# Substitutions in a minibinder against a Caenorhabditis DB domain protein

The target was the Caenorhabditis "domain of unknown function DB domain-containing protein".

Target sequence: MNRLAIALVLPLLAMAATPNEKLKQCCATLKDADKECVDRFCDFNAISQANILNFMSTCGERGPTVGQMWDCASLRHNHEQCCINKGVSGECLKYCTAHKGAPSDYLNYAFCTENFNEIRDCFHEHLDKNEPFKKL

Starting minibinder sequence: HHHYTPEEFEEIQEILERKRKLFIAGFRYVYELIKHGHHHNHHAREILKGMIEVLKAQIEYIEKIDHPDAEFVLTMAELLLLLIERVLAENQ

Predicted starting complex, target first:
Amino acid sequence: MNRLAIALVLPLLAMAATPNEKLKQCCATLKDADKECVDRFCDFNAISQANILNFMSTCGERGPTVGQMWDCASLRHNHEQCCINKGVSGECLKYCTAHKGAPSDYLNYAFCTENFNEIRDCFHEHLDKNEPFKKL
Amino acid sequence: HHHYTPEEFEEIQEILERKRKLFIAGFRYVYELIKHGHHHNHHAREILKGMIEVLKAQIEYIEKIDHPDAEFVLTMAELLLLLIERVLAENQ
């Protein structure tokens, strides 16, 4: 393998991790999270209008599972401005201020499910440009 | 196993969308009751009991629908029922 091929391939491989791959890397470090929940829901498709209630209702009573997976997806970053820019408003911005962790009372805020595609997209865009947590 | 016409598929989808919006409104109603402390009020609790009966009927109806969107709408109805039952079970 010549020097030019090595010089081009190695940087591209280092930058090739998708947000979903980064999310799975973080989820793999979760020793206290429920394995079934990680296997089923550690994917940005789980954080969507279509799937968020299934994720939270299945995993919400399983110790730190939802909170840790949320932290992996959000990087505990404050996504408020991104969410506002995408049309999220009112009480549903609680899911965007992820530096405070995941809201624990998801049933009380289930009306926010209509915003979860936008919230997911904010998390996804941020993780695309940042490194995942290596240990939670 | 059914092969829906495009018109039948769209009609079922519209029914499911209207039910989804109704259940979202139900979640907002319960949220506002809890936020303002009104969920202990006798009149509000009678409304919540009525909502339980409606939701049980809706769940039975949606369970019979063979459509890709039905599972999500069914989950919403079931979680709204659970929320209301938890609110009514609360000791004041």
């Amino acid at each position: 393998m010549n020097r030019l091929a090595i010089a081009l391939v190695l940087p591209l491989l280092a930058m090739a991790a998708t947000p979903n791959e980064k999310l799975k890397q973080c989820c793999a470090t979760l020793k206290d999270a429920d394995k079934e929940c990680v296997d089923r829901f550690c994917d940005f498709n789980a954080i969507s209008q279509a799937n968020i209630l299934n994720f939270m209702s299945t995993c919400g009573e399983r110790g730190p599972t939802v909170g840790q997976m949320w932290d992996c997806a959000s990087l505990r970053h404050n996504h408020e401005q991104c969410c506002i820019n995408k049309g999220v408003s009112g009480e549903c911005l609680k899911y965007c201020t992820a530096h405070k962790g995941a809201p624990s009372d998801y049933l009380n805020y289930a009306f926010c499910t209509e915003n979860f595609n936008e919230i997911r997209d904010c998390f996804h865009e941020h993780l695309d440009k940042n490194e995942p947590f290596k240990k939670l | 196993h059914h092969h829906y016409t495009p018109e039948e598929f769209e009609e079922i989808q519209e029914i499911l969308e209207r039910k989804r919006k109704l259940f979202i409104a139900g979640f907002r109603y319960v949220y506002e009751l809890i936020k303002h402390g009104h969920h202990h009020n006798h009149h509000a609790r009678e409304i919540l009991k009525g909502m339980i009966e409606v939701l049980k009927a809706q769940i039975e109806y949606i369970e019979k629908i063979d459509h890709p969107d039905a599972e999500f709408v069914l989950t919403m109805a079931e979680l709204l029922l659970l929320l209301i039952e938890r609110v009514l079970a609360e000791n004041q």

All structures and binding outcomes described here were computed, and none was measured.

## F27S

The first candidate, F27S, was predicted to be tolerated. In the binder's first helix, F27 had rested against target A110 and F111. Serine lost the A110 contact but stayed against F111 and hydrogen-bonded to its backbone, while the binder shifted its position. The new bond and the shift may have compensated for the missing ring. The starting design remained the reference, the best design so far.

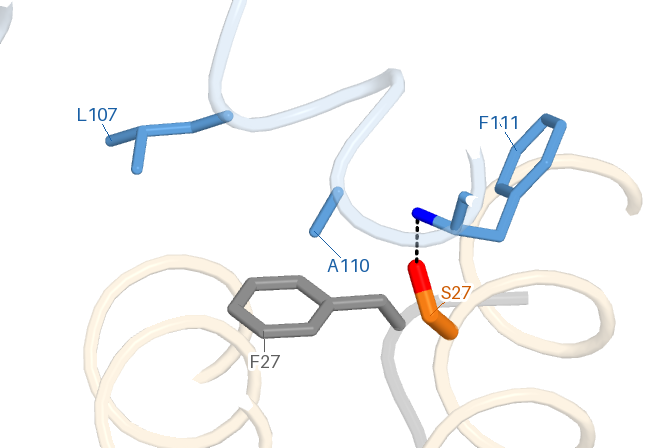
F27S is shown with target L107, A110 and F111, with the old side chain gray, the new one orange and target residues blue. The close-ups each come from a single predicted structure, whose polar contacts are dashed; the text counts only contacts that most of the models share.

## I34V

Shortening a side chain further along helix 1, I34V, was predicted to be neutral. Isoleucine had only grazed target N108, and valine made no lasting target contact, so there was probably little to lose. The reference kept I34.

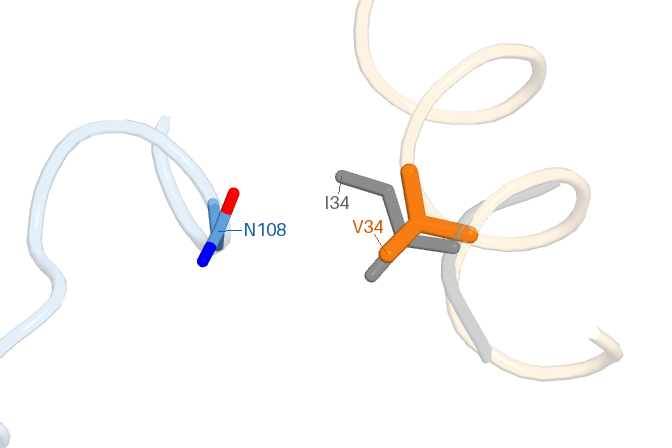
I34V is shown beside target N108.

## F72Y

In helix 3, F72Y was predicted to be advantageous. Phenylalanine had lain against target Q49, A50 and L53. Tyrosine retained the A50 and L53 contacts, reached N51 and N54, and hydrogen-bonded to the backbone of Q49. A ring tipped with a hydroxyl apparently suited this mixture of nonpolar and polar groups. The candidate became the reference.

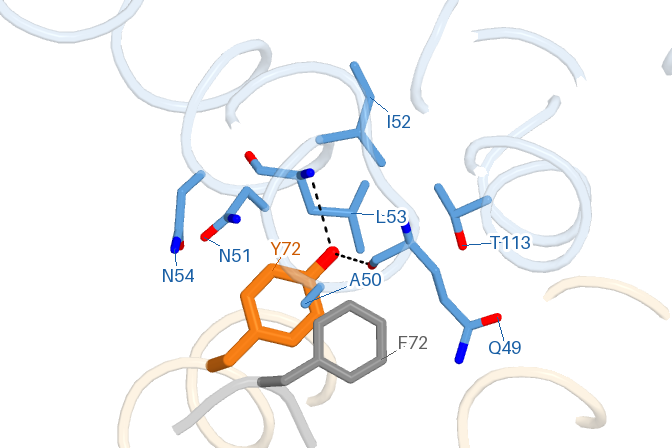
F72Y is shown among target Q49, A50, N51, I52, L53, N54 and T113.

## L83Y

The substitution L83Y was predicted to be advantageous as well. Leucine, in helix 3, had touched only target L107. Tyrosine preserved that hydrophobic contact and extended to target N108, lying against it and forming a hydrogen bond. This longer, polar reach seemed to outweigh a lost contact between binder Y31 and target Y109. L83Y joined F72Y in the reference.

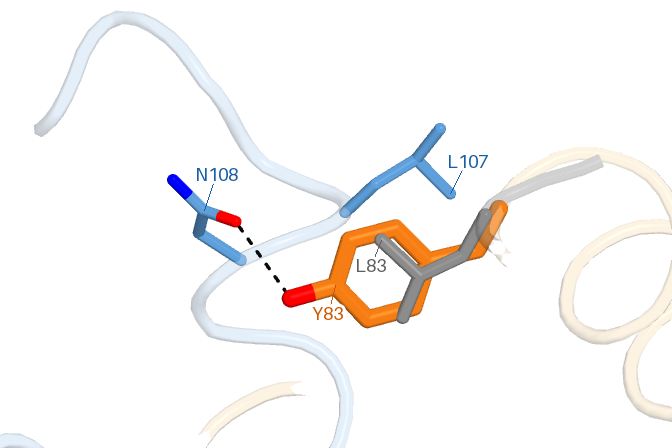
L83Y is shown with target L107 and N108.

## Y83P

Proline at the same position, Y83P, was predicted to be severely damaging. The contacts with target L107 and N108 disappeared, including the hydrogen bond, although binder Y31 regained target Y109. Proline also lacks the backbone amide hydrogen used in helical bonding and may have strained helix 3. Y83 was retained.

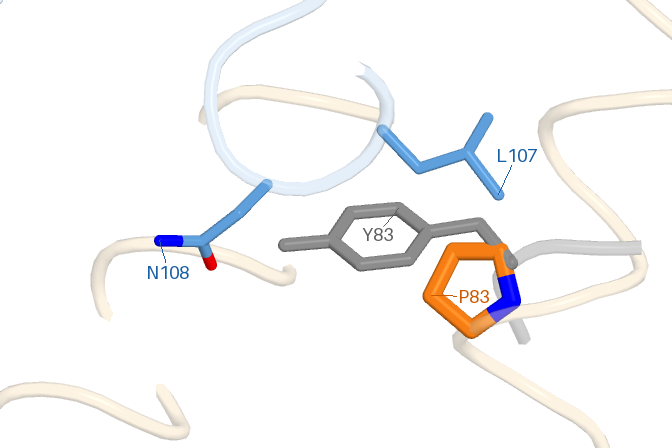
Y83P is shown with target L107 and N108.

## R86H

The R86H candidate was predicted to be strongly damaging to binding. From helix 3, arginine had formed a salt bridge with target D105 and leaned on L107. Histidine, shorter and mostly uncharged, held neither contact, and binder L82 also lost touch with L107. The position appeared to need arginine's reach, its charge or both, and the reference kept R86.

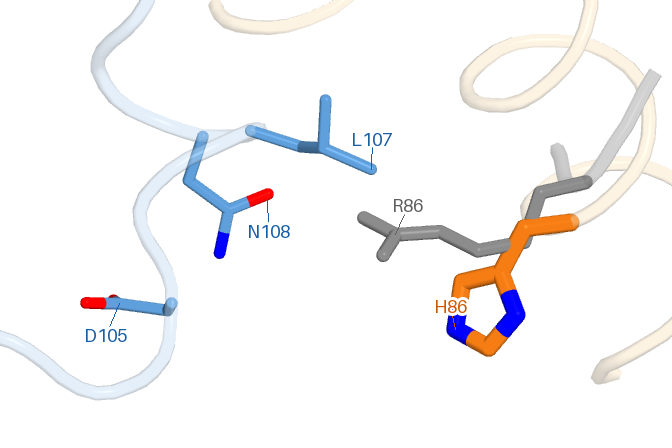
R86H is shown near target D105, L107 and N108.

## F27I

F27I was predicted to be highly damaging. Phenylalanine had covered target A110 and F111, but the isoleucine variant could not be placed reliably on the target, leaving no new contacts to interpret. Isoleucine branches at its beta carbon, next to the backbone, and may have fitted this helical site poorly in a way that serine did not. The candidate was discarded.

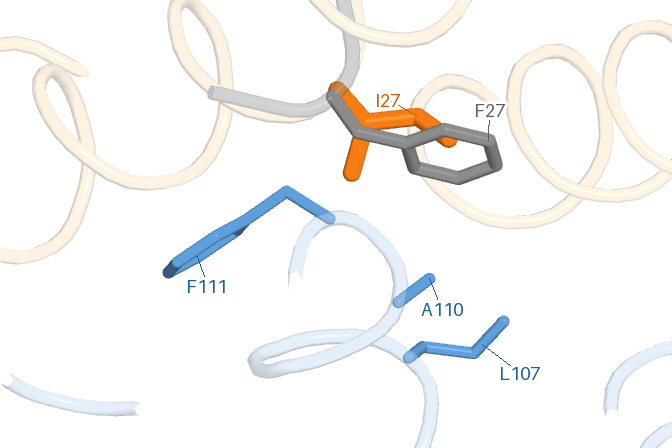
F27I is shown with target L107, A110 and F111.

## Y72R

Exchanging tyrosine for arginine, Y72R, was predicted to be very damaging. In the reference, Y72 had bonded to the backbone of target Q49 and rested against Q49, A50, N51 and N54. No dependable arrangement of the complex emerged with arginine. A flexible, charged chain was possibly a poor replacement for a flat ring on this uncharged patch. Y72 stayed.

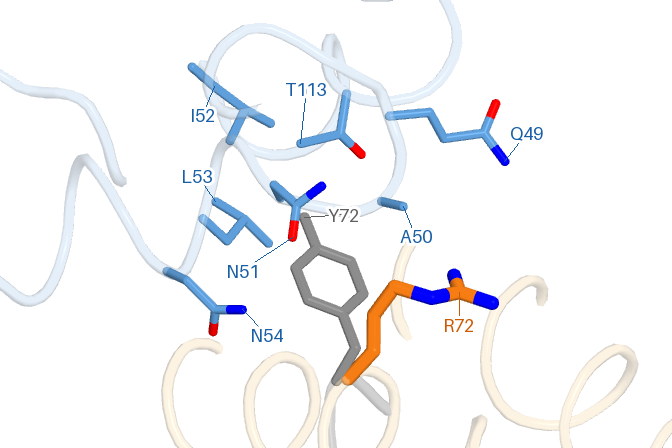
Y72R is laid onto the earlier design's pose, beside target Q49 through N54 and T113.

## R20T

R20T was predicted to be tolerated. Arginine in helix 1 had made a salt bridge with target E114, whereas threonine had no persistent target contact. That bridge apparently contributed little, as can happen when water competes for charged groups. With no gain from the substitution, the reference kept R20.

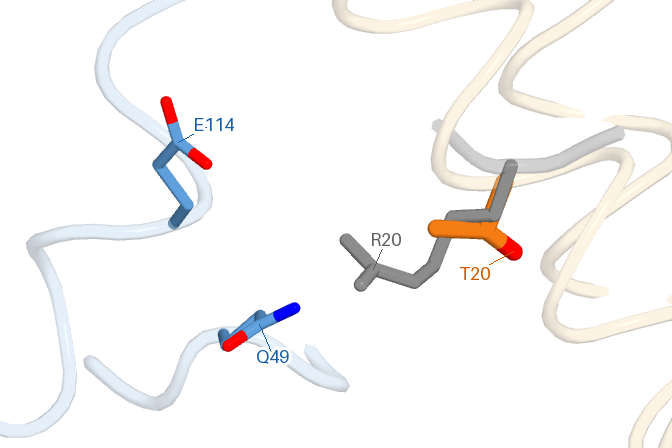
R20T is shown with target Q49 and E114.

## F27T

The threonine candidate F27T was predicted to be severely damaging. Like phenylalanine, threonine touched target A110 and F111. Elsewhere, binder Y72 and R86 gained hydrogen bonds to target T113 and N108, respectively, and binder T75 met target L53. The contacts therefore did not explain the result. Threonine shares isoleucine's beta branch, which serine lacks, suggesting a problem of shape or helix stability. F27 was kept.

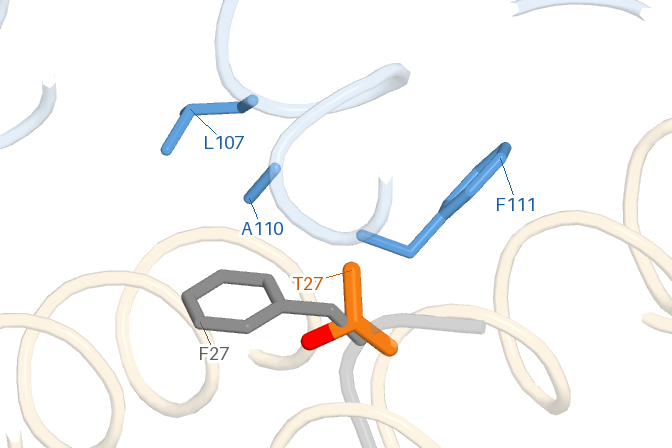
F27T is shown beside target L107, A110 and F111.

## R86I

R86I was predicted to be strongly damaging. Arginine's salt bridge to target D105 vanished, isoleucine only brushed target L107, and binder L82 again lost its contact with that leucine. A hydrophobic side chain seemed unable to replace the charge pairing, even with a nonpolar neighbor available. The reference was unchanged.

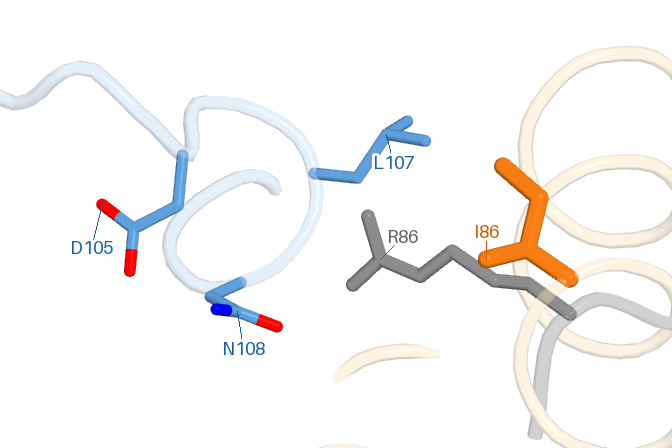
R86I is shown with target D105, L107 and N108.

## Y31H

In helix 1, Y31H was predicted to be advantageous. Tyrosine had sat against target E91 and F111. Histidine kept those contacts and added hydrogen bonds to E91 and to both the side chain and backbone of target N108. Its compact ring, whose nitrogens can donate or accept hydrogen bonds, probably matched these polar partners better.

The gain came even though binder I24 lost contact with target E114 and binder E32 approached the similarly charged target E91. The new reference carried Y31H+F72Y+L83Y.

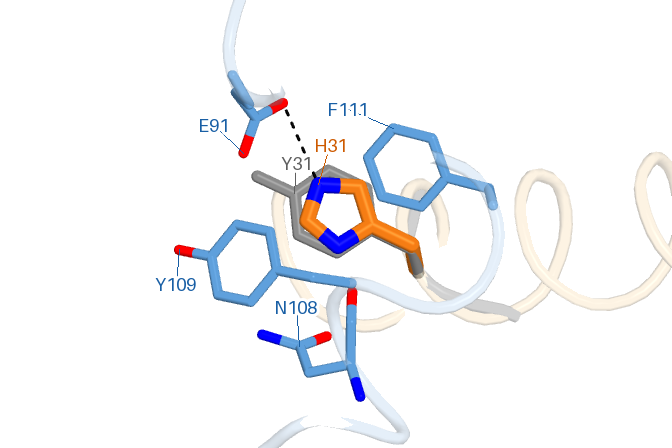
Y31H is shown among target E91, N108, Y109 and F111.

## F27L

F27L was predicted to be damaging, though by a smaller margin than F27I or F27T. Leucine maintained phenylalanine's contacts with target A110 and F111. However, binder Y72 lost target A50 and its bond to the Q49 backbone, bonding to T113 instead. Binder I24 and H31 picked up target E114 and Y109, respectively.

Leucine has no beta branch, but its nonplanar bulk may have seated the binder less well than the flat ring did. The reference retained F27.

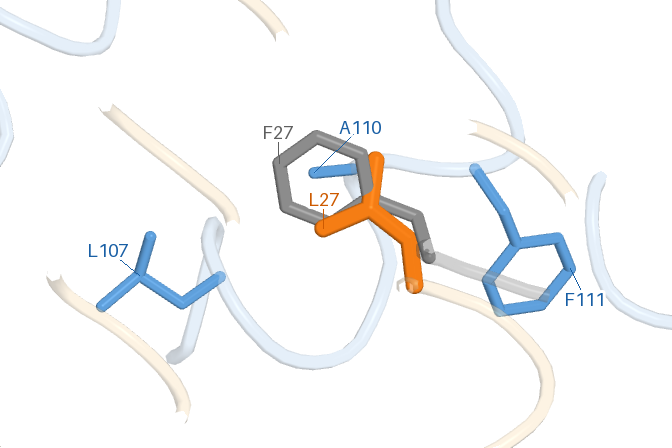
F27L is shown with target L107, A110 and F111.

## L81I

The helix 3 substitution L81I was predicted to be tolerated. Neither isomer engaged the target consistently, which probably explained the indifference to branching here. Binder I24 regained target E114 without evident benefit, and the substitution was not carried forward.

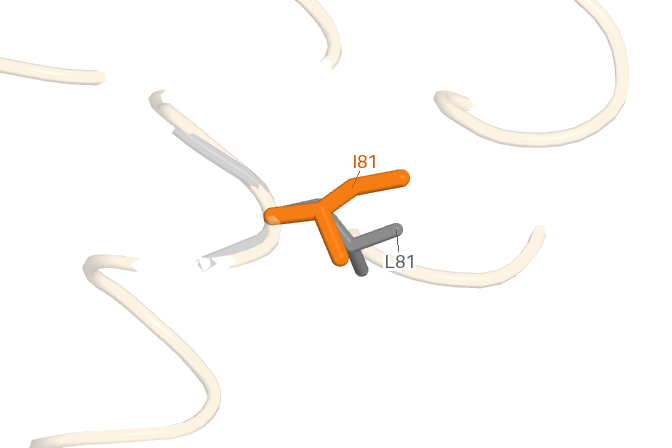
L81I is shown with no target residue near enough to draw.

## I62L

The opposite exchange in helix 2, I62L, was predicted to be neutral. The position had no stable target contact before or after, and its hydrophobic character was conserved. Binder I24 again touched target E114, but the reference stood.

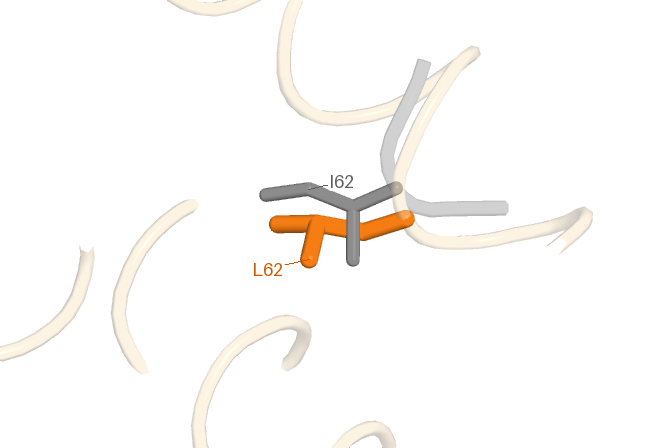
I62L is shown without target residues, as none lay close enough.

## H42E

H42E was predicted to be tolerated. It introduced a negative charge into helix 2, but neither histidine nor glutamate maintained contact with the target, so the charge presumably had little influence on the interface. The reference kept H42.

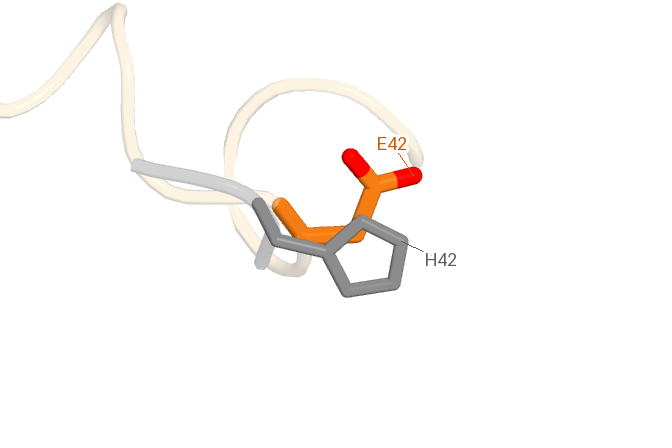
H42E is shown with no target residue in drawing range.

## R86K

The charge-conserving substitution R86K was predicted to be damaging. Lysine did not reproduce arginine's salt bridge with target D105 and only skimmed target E61 and L107, while binder H31 gained contact with target Y109. The penalty was milder than for histidine or isoleucine. Positive charge may thus have helped, but pairing with D105 seemed to require arginine's longer reach and broad guanidinium group. R86 was retained.

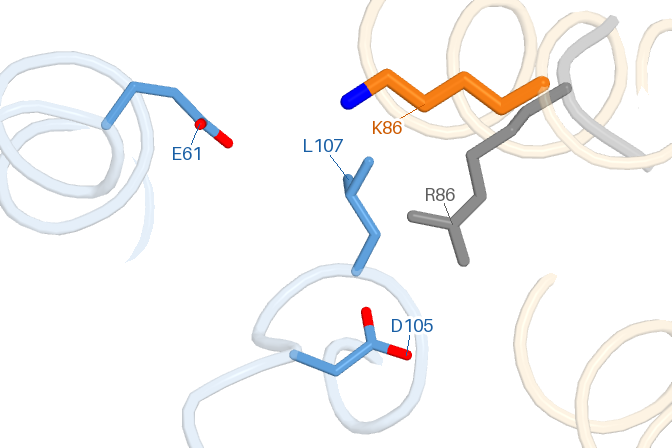
R86K is shown with target E61, D105 and L107.

## Y31H+F72Y+L83Y

The best design overall combined Y31H+F72Y+L83Y. Together, these substitutions were predicted to be highly advantageous relative to the start, and the interface was modelled with confidence.

Final sequence: HHHYTPEEFEEIQEILERKRKLFIAGFRYVHELIKHGHHHNHHAREILKGMIEVLKAQIEYIEKIDHPDAEYVLTMAELLLLYIERVLAENQ

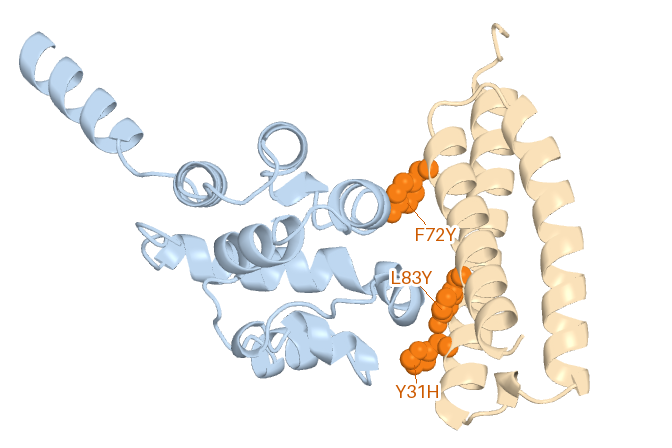
The final complex is shown with the target pale blue, the binder pale orange and the side chains of Y31H+F72Y+L83Y as orange spheres.

In the predictions, helices 1 and 3 carried the interface. Binder I24, F27 and R28 gathered around target F111, while binder M76, L79 and L82 covered the surface around target L53 and L107. Alongside these contacts, the predictions favored rings that could also form hydrogen bonds: histidine at binder position 31 for target E91 and N108, tyrosine at 72 for the target backbone at Q49 and L53, and tyrosine at 83 for target L107 and N108.

They also favored keeping arginine at binder position 86, paired with target D105, and phenylalanine at 27, where serine was the only tolerated replacement tried. They disfavored branched side chains at 27, especially beta-branched ones, as well as arginine at 72, proline at 83 and shorter side chains at 86, even lysine. The salt bridge from binder R20 appeared dispensable, and substitutions at positions with little or no target contact brought no predicted gain.